Nanobody substitutions against a Stage 0 sporulation protein A homolog

The target is the Stage 0 sporulation protein A homolog from Eubacteriales: MIHIAIVEDEAFYVQQIQNYMERYRQESRREISVTVYSDGEDILDNYKGDYDIILMDIQMRFMDGMTAAKNIRKLDDAVVIMFITNMTQYAVQGYEVDALDYIIKPVEYFAFSQKLEKAVGRIRRRKRFYVTIPVEEGIQKLDVSSIYYIEARGHQAVYRTDSGAYTARAALKDLEGAMEQHGFYRCSKGYLVNMNLVEGISGGDCIIHGEKIPIGRSKKKEFMECLIRYMNMEGN

The starting nanobody, numbered sequentially along its chain: QVQLQESGGGLVQAGGSLRLSCAASGSIVSSNSTTWYRQAPGKQREWVATMTRDGYLLYASSVEGRFTLSRDNAKNTVYLQMNSLKPEDTAVYYCNLRKGGERYWGQGTQVTVSS

Backbone model:
């Protein structure tokens, strides 16, 4: 899901951009969520850093878009910012806020779609958390969000990730506290699972990455409570 | 309806200080963003500073380091402390509060900075 914010105070342009966004969604087959703000202050007012791309008009009634972008960068240095404007004289100031590009009004769909596809290609991961694990040939750095689960194997821990399996000398009891901060749960003596990636439960097992991972009998109630919280937090 | 009243404006020499107050009706300052704007004669309204709903303090580059926002929730009041004032700070200062998608404005307070 790509989260896009549109900041524009003129209803005509809001409607035009929303129409183009719907066409782009259908043609690209990308999953896109759109939130519209009518002012630069509105997007700042409870900013949680939840957008991948911000489409921003510069000339607005209350807080102009360049001012809004500068303040967004104080809160979020990763979001892709792209201006949609009739004011090209701000190109140098766009560098100051690390803006990707400008779309010049009046907006044509082809130009919009091309620039938006460029912006999608520049989406950066927010607040990446890494763990560093000692492996046989040295040190491996892993993105925590890529780890499905950690399996105990004797005196070793096997990290199952989207890029493969990594084995380190560690006990799950020693990893549990640190990994819980990233949504992991010790569902049994042999497994520490990423609750953000659990697909469901079947027959006393949790389903993750198409695999069945056993849930300890004493952990089953707590696991269900945790899973419901994670599913509710991610539903929308 | 929200009612806002600015106060604390006046005449001051360059380098001086003033503290503006924005008093709101009801207990709404702690849960809504409050913004100061200013407008000099013949010029467009200019954003000065915002206290966001989450408590972030945002300042225009022209005032950063000289102006400071604060609030008193018990008095339902937001303050703008203006230090090291310059003649170009001369304007009518307006308080704005956003609630439920609506903007509420005070009548403004005059700040005049003489050289």
């Amino acid at each position: 899901m790509i989260h896009i914010a549109i900041v524009e105070d003129e209803a005509f342009y809001v409607q035009q951009i929303q129409n183009y966004m719907e066409r782009y969604r259908q043609e690209s087959r990308r999953e896109i969520s759109v939130t519209v703000y009518s002012d630069g202050e509105d997007i700042l007012d409870n900013y949680k850093g939840d957008y991948d791309i911000i489409l921003m008009d510069i000339q607005m009634r209350f807080m102009d878009g360049m001012t809004a972008a500068k303040n967004i960068r104080k809160l979020d240095d990763a979001v892709v910012i792209m201006f949609i404007t009739n004011m090209t004289q701000y190109a140098v100031q766009g560098y100051e806020v690390d803006a990707l590009d400008y779309i010049i009004k009046p907006v044509e769909y082809f130009a919009f779609s091309q620039k938006l596809e460029k912006a999608v290609g520049r989406i950066r991961r927010r607040k990446r958390f890494y763990v560093t694990i000692p492996v046989e040939e040295g040190i491996q750095k892993l993105d925590v969000s890529s780890i499905y689960y950690i399996e105990a194997r004797g005196h070793q821990a096997v990290y199952r990730t989207d890029s493969g399996a990594y084995t380190a000398r560690a006990a799950l009891k020693d990893l549990e506290g640190a990994m819980e901060q990233h949504g992991f749960y010790r569902c049994s003596k042999g497994y520490l699972v990423n609750m953000n990636l659990v697909e469901g439960i079947s027959g006393g097992d949790c389903i993750i990455h198409g695999e069945k991972i056993p849930i300890g009998r004493s952990k089953k109630k707590e696991f269900m409570e945790c899973l419901i919280r994670y599913m509710n937090m991610e539903g929308n | 309806q929200v009612q806002l009243q600015e106060s604390g404006g006046g005449l001051v020499q360059a380098g001086g200080s003033l503290r503006l107050s924005c008093a709101a009706s009801g207990s709404i300052v702690s849960s809504n963003s409050t913004t100061w704007y200013r407008q000099a004669p013949g010029k467009q309204r200019e954003w000065v500073a915002t206290m966001t709903r989450d408590g972030y303090l945002l300042y225009a580059s022209s005032v950063e380091g000289r102006f400071t926002l604060s609030r008193d929730n018990a008095k339902n009041t937001v303050y703008l402390q203006m230090n090291s004032l310059k003649p170009e700070d001369t304007a009518v200062y307006y308080c704005n509060l956003r609630k439920g998608g609506e903007r509420y404005w005070g009548q403004g307070t005059q700040v005049t900075v003489s050289s």

All structures and binding effects described here are computed predictions, and none has been measured.

The first mutant changes Thr52 to Met in CDR2 and Arg98 to Ile in CDR3, and the model estimates that the pair greatly diminishes binding. In the starting design, Thr52 only grazes the target's Leu44 and Asp45, while Arg98 forms salt bridges with its Glu41, Asp42 and Asp45. The mutant cannot be placed reliably on the target. Losing the charge pairing with nothing to compensate may contribute, as may the longer methionine. The starting sequence remains the working design.

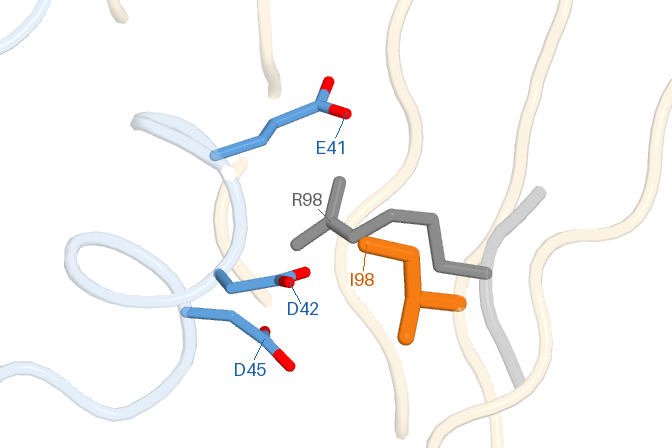
Arg98 to Ile beside the target's Glu41, Asp42 and Asp45, with the old side chain gray, the new one orange and target residues blue. These views use one predicted model apiece and draw its polar contacts as dashes; some don't hold up in repeat predictions, and the text doesn't count them.

What Ser33 to Tyr in CDR1 and Thr52 to Trp produce together is far weaker predicted binding. Both original side chains are small and lightly touch the target's Asp45. There may be too little room for two aromatic replacements, although the model gives no dependable structure to confirm this. Neither is kept.

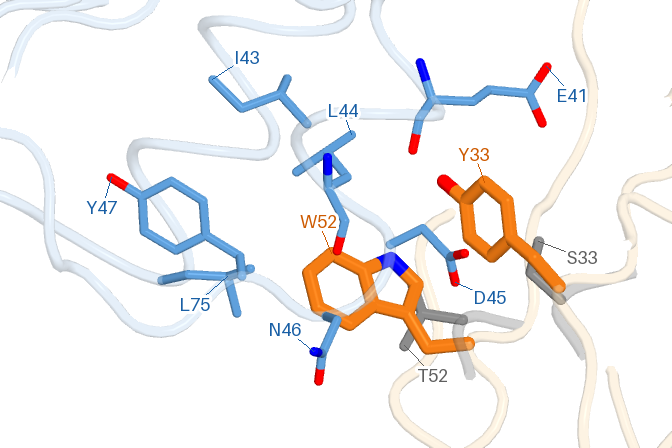
Ser33 to Tyr and Thr52 to Trp, overlaid on the earlier pose near the target's Glu41, Leu44, Asp45 and Tyr47.

Modeled next are Arg53 to His and Asp54 to Arg in CDR2, which appear to impair binding. Arg53 uses its backbone to hydrogen-bond to the target's Asp45, whereas His53 bonds to the neighboring Asn46, and the nanobody shifts. Asp54 has a salt bridge with the target's Lys48, but Arg54 rests against Asn46 and brings a positive charge near that lysine. Turning attraction into repulsion plausibly explains part of the loss. The working design stands.

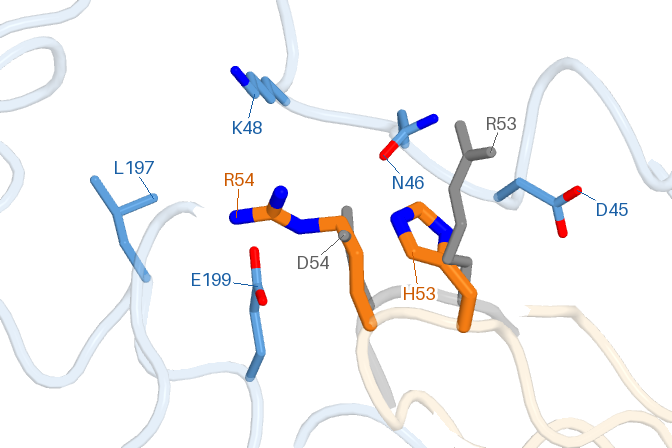
Arg53 to His and Asp54 to Arg near the target's Asp45, Asn46 and Lys48, with the old binder overlaid on the new pose.

By prediction, Arg98 to Lys with Arg103 to Phe, both in CDR3, would make binding much weaker. Arg103 pairs with the target's Asp39 and Glu41 and lies against its Phe62. Phenylalanine could offer ring contact but no salt bridge, while lysine keeps the charge at 98 with less scope for hydrogen bonding. No convincing complex emerges, and the mutant is dropped.

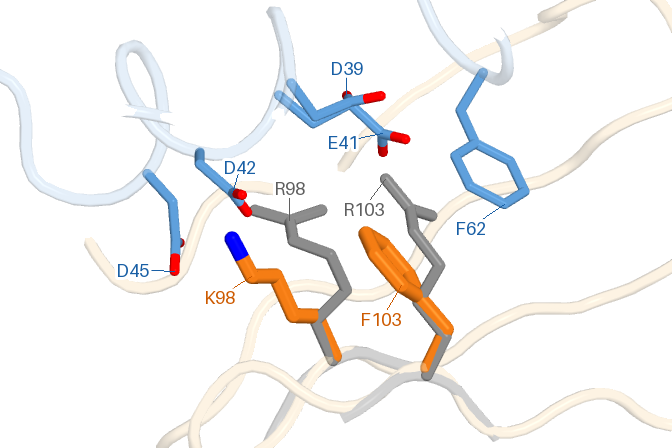
Arg98 to Lys and Arg103 to Phe, overlaid on the earlier pose with the target's Asp39, Glu41, Asp42, Asp45 and Phe62.

It would seem that Tyr59 to Asp in CDR2, Arg98 to Ile and Arg103 to Ile leave predicted affinity far lower. Tyr59 makes only glancing contact with the target's Asn71 and Lys74. The likelier cost is removing both arginines from the target's acidic patch, though the mutant's position is too uncertain to show it. The working design is unchanged.

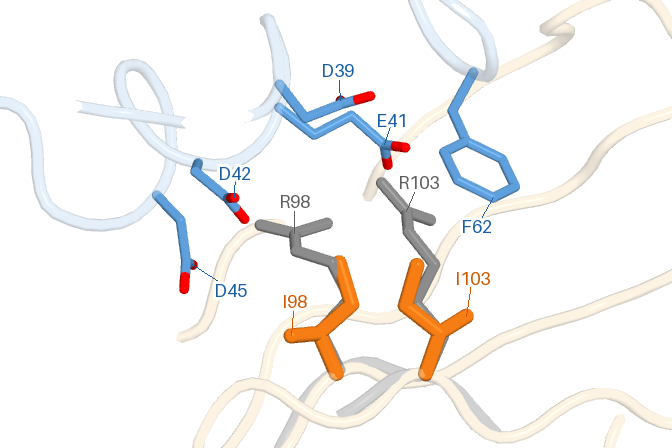
Arg98 to Ile and Arg103 to Ile, overlaid on the earlier pose with the target's Asp39, Glu41, Asp42, Asp45 and Phe62.

With Asp54 to Phe and Arg98 to Asp in place, computed binding is much weaker than for the working design. Phe54 cannot keep the salt bridge to the target's Lys48, and Asp98 would put a negative charge among the target's carboxylates, where repulsion is expected. The model finds no trustworthy arrangement, and both substitutions are discarded.

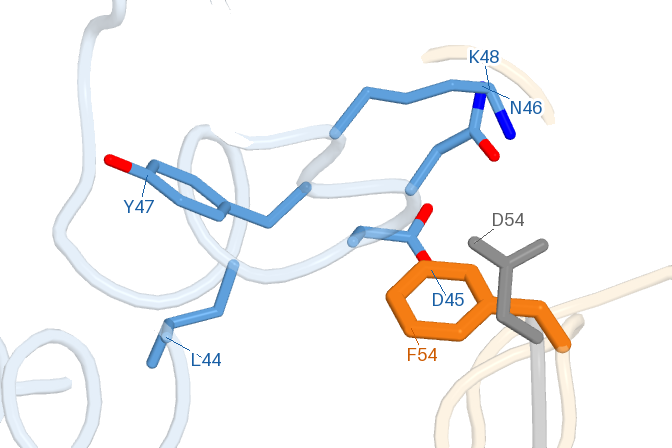
Asp54 to Phe, overlaid on the earlier pose beside the target's Leu44 through Lys48.

For Leu58 to Glu in CDR2 combined with Arg98 to Lys, the model estimates sharply diminished binding. Leu58 sits against the target's Leu44 and Asn71, a partly nonpolar surface where burying a carboxylate is probably costly. Lysine may also fail to reproduce the contacts of Arg98. Without a reliable pose the two effects remain conjecture, and neither substitution is retained.

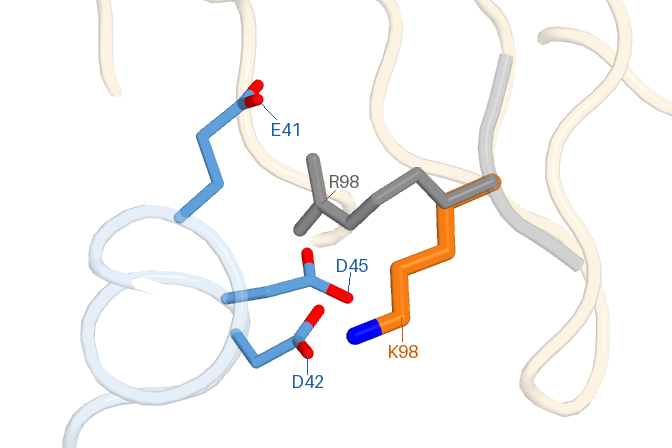
Arg98 to Lys, overlaid on the earlier pose with the target's Glu41, Asp42 and Asp45.

What Leu58 to Phe and the CDR3 substitution Gly100 to Asp produce is tighter predicted binding. Phe58 keeps the contacts with the target's Leu44 and Asn71 and extends to its Lys74 and Leu75. Position 100 has no persistent target contact as either glycine or aspartate. Broader coverage by the ring is a reasonable explanation, though the two changes are not tested separately. This mutant becomes the working design.

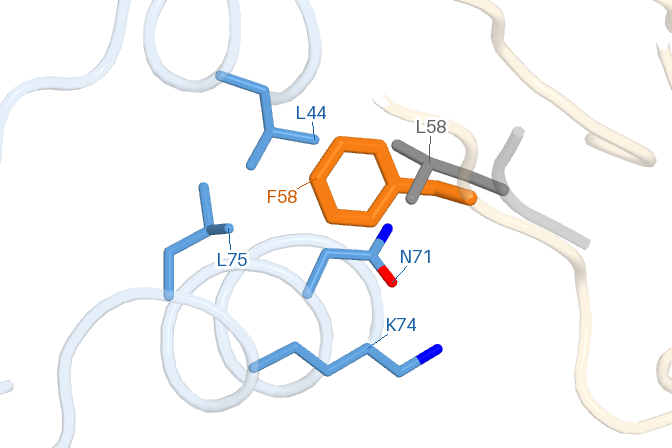
Leu58 to Phe among the target's Leu44, Asn71, Lys74 and Leu75.

The modeled changes here are Ser31 to Lys in CDR1 and Asp54 to Gln, and they appear to leave binding essentially unaffected. Neither residue at 31 engages the target consistently. Gln54 gives up the salt bridge to the target's Lys48 and hydrogen-bonds to the backbone of its Asp45, which suggests that this salt bridge is replaceable. The working design keeps Ser31 and Asp54.

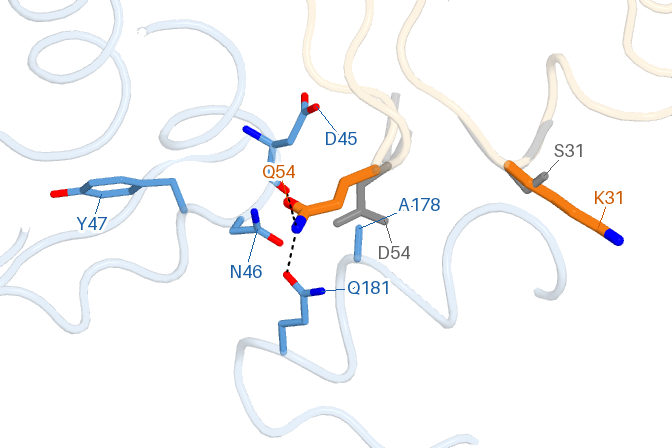
Ser31 to Lys and Asp54 to Gln with the target's Asp45, Asn46 and Tyr47, the old binder overlaid on the new pose.

On this prediction, Arg53 to Lys and Tyr56 to Asn, both in CDR2, would make binding stronger. Arg53, which in the working design now hydrogen-bonds to the target's Asn46, gives way to a lysine lying against its Asp45. Tyr56 touches the target's Leu75 in the starting design, but at this stage neither it nor Asn56 holds a steady contact. These contacts do not readily explain the gain. Both substitutions are carried forward.

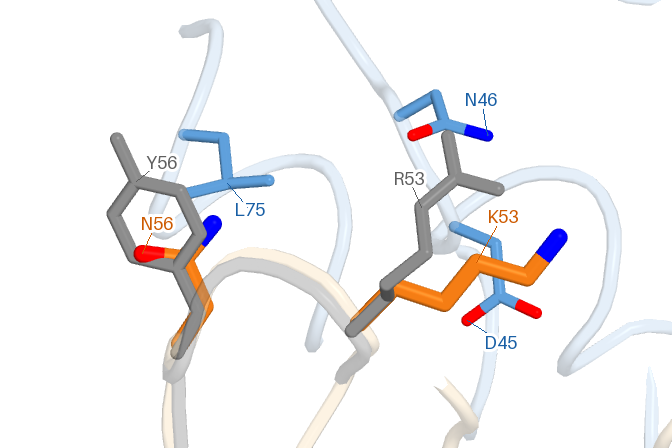
Arg53 to Lys and Tyr56 to Asn with the target's Asp45, Asn46 and Leu75.

Ser33 to His with Arg103 to Lys would seem to leave computed affinity much lower. Ser33 now hydrogen-bonds to the target's Asp45, and the larger histidine may not fit that geometry. Lys103 keeps a positive charge but lacks the flat guanidinium group, which is well suited to bridging the target's Asp39 and Glu41 beside Phe62. The mutant has no well-defined binding position and is set aside.

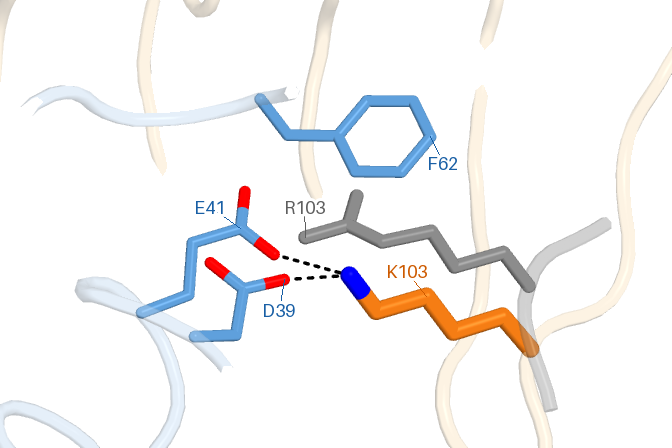
Arg103 to Lys with the target's Asp39, Glu41 and Phe62.

With Thr35 to Leu in CDR1 and Phe58 to Tyr in place, predicted binding is far weaker than for the working design. Thr35 touches and hydrogen-bonds to the target's Glu41, and leucine has no hydroxyl to continue that bond. Tyrosine adds a hydroxyl where Phe58 meets the target's Leu44, Asn71 and Leu75. Either polarity change could be responsible, and the model cannot settle on a complex. Thr35 and Phe58 stay.

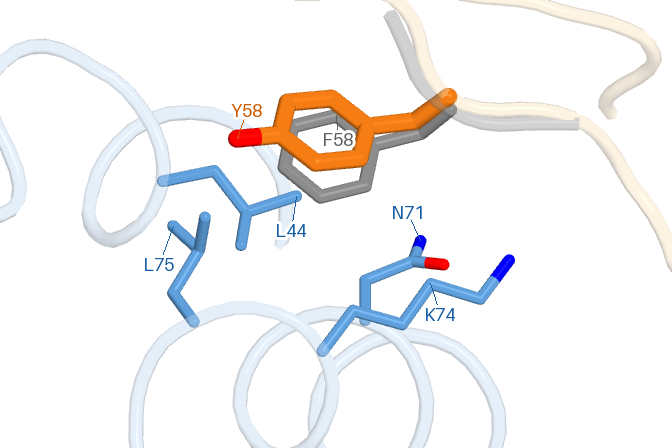
Phe58 to Tyr, overlaid on the earlier pose with the target's Leu44, Asn71, Lys74 and Leu75.

The model estimates that Asp54 to Asn, Phe58 to Leu and Tyr59 to Val together greatly diminish binding. The nanobody moves, and Leu58 retains the target's Leu44 but loses its Asn71 and Leu75. Positions 54 and 59 only brush the target before and after. The result fits a benefit from the ring at 58, although the other changes could alter the shape of the loop. The working design stands.

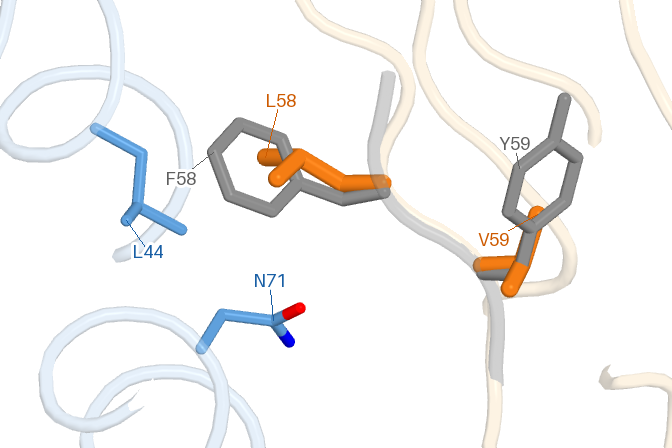
Phe58 to Leu and Tyr59 to Val near the target's Leu44 and Asn71, with the old binder overlaid on the new pose.

What Thr52 to Asn, Lys53 to Arg and Arg98 to Leu produce is tighter modeled binding. Where Thr52 simply rests against the target's Leu44, Asn52 hydrogen-bonds to that residue's backbone and contacts the adjacent Asp45. The restored Arg53 holds Asp45 through a salt bridge and a backbone-to-backbone hydrogen bond, and also touches the target's Asn46. Leu98 gives up the salt bridges of Arg98 but lies against the target's Asp42 and Asp45.

Elsewhere, the binder's Arg103 gains a salt bridge to the target's Asp42, and its Asn56 reaches the target's Leu75, while framework Arg45 comes close to the like-charged target Arg61. Arg53 and Arg103 thus seem to take over charge pairing from Arg98, which may be why its removal is tolerated here and not in earlier combinations. All three substitutions are kept.

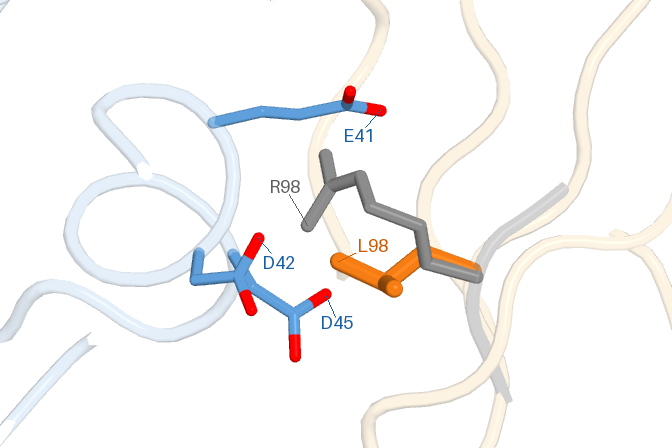
Arg98 to Leu with the target's Glu41, Asp42 and Asp45, the old binder overlaid on the new pose.

This mutant is the best design overall, with a confidently modeled interface and far stronger predicted binding than the start. It carries Thr52 to Asn, Tyr56 to Asn, Leu58 to Phe, Arg98 to Leu and Gly100 to Asp.

Its sequence is: QVQLQESGGGLVQAGGSLRLSCAASGSIVSSNSTTWYRQAPGKQREWVATMNRDGNLFYASSVEGRFTLSRDNAKNTVYLQMNSLKPEDTAVYYCNLLKDGERYWGQGTQVTVSS

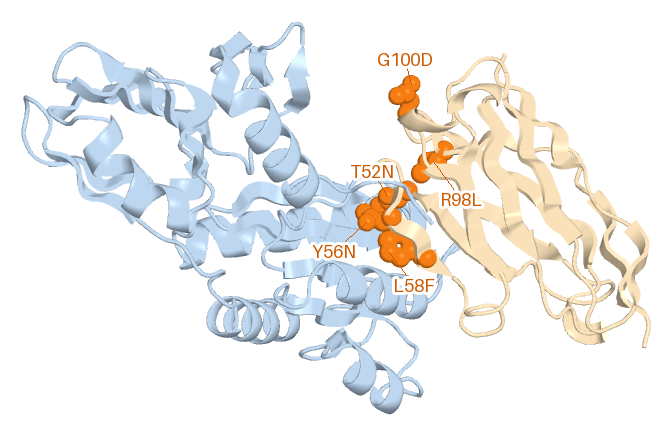
The whole final complex, with the target pale blue, the binder pale orange and side chains that differ from the start as orange spheres.

The predictions favor a binder that meets the target's acidic Asp39, Glu41, Asp42 and Asp45 with well-placed positive charges and hydrogen-bond donors. On the binder, that means arginine at 103 and 53, small hydroxyl side chains at 33 and 35, and asparagine at 52 to reach the target backbone. Position 98 can be leucine when other arginines cover the acids. Beside this polar patch, phenylalanine is favored at 58, over the target's Leu44, Asn71 and Leu75. The framework also contributes, though it is never varied: Tyr37 bonds to the target's Glu41 and joins Arg45 and Trp105 around its Phe62, Trp47 covers its Met63 and Thr67, and Glu64 pairs with its Lys74.

The predictions disfavor mutants with bulky residues at binder positions 33 or 52, leucine at 35, arginine at 54, aspartate at 98, glutamate or tyrosine at 58, any tested replacement of Tyr59 or Arg103, or uncompensated loss of Arg98. Because every mutant combines substitutions, each of these preferences is an inference from the combinations tried.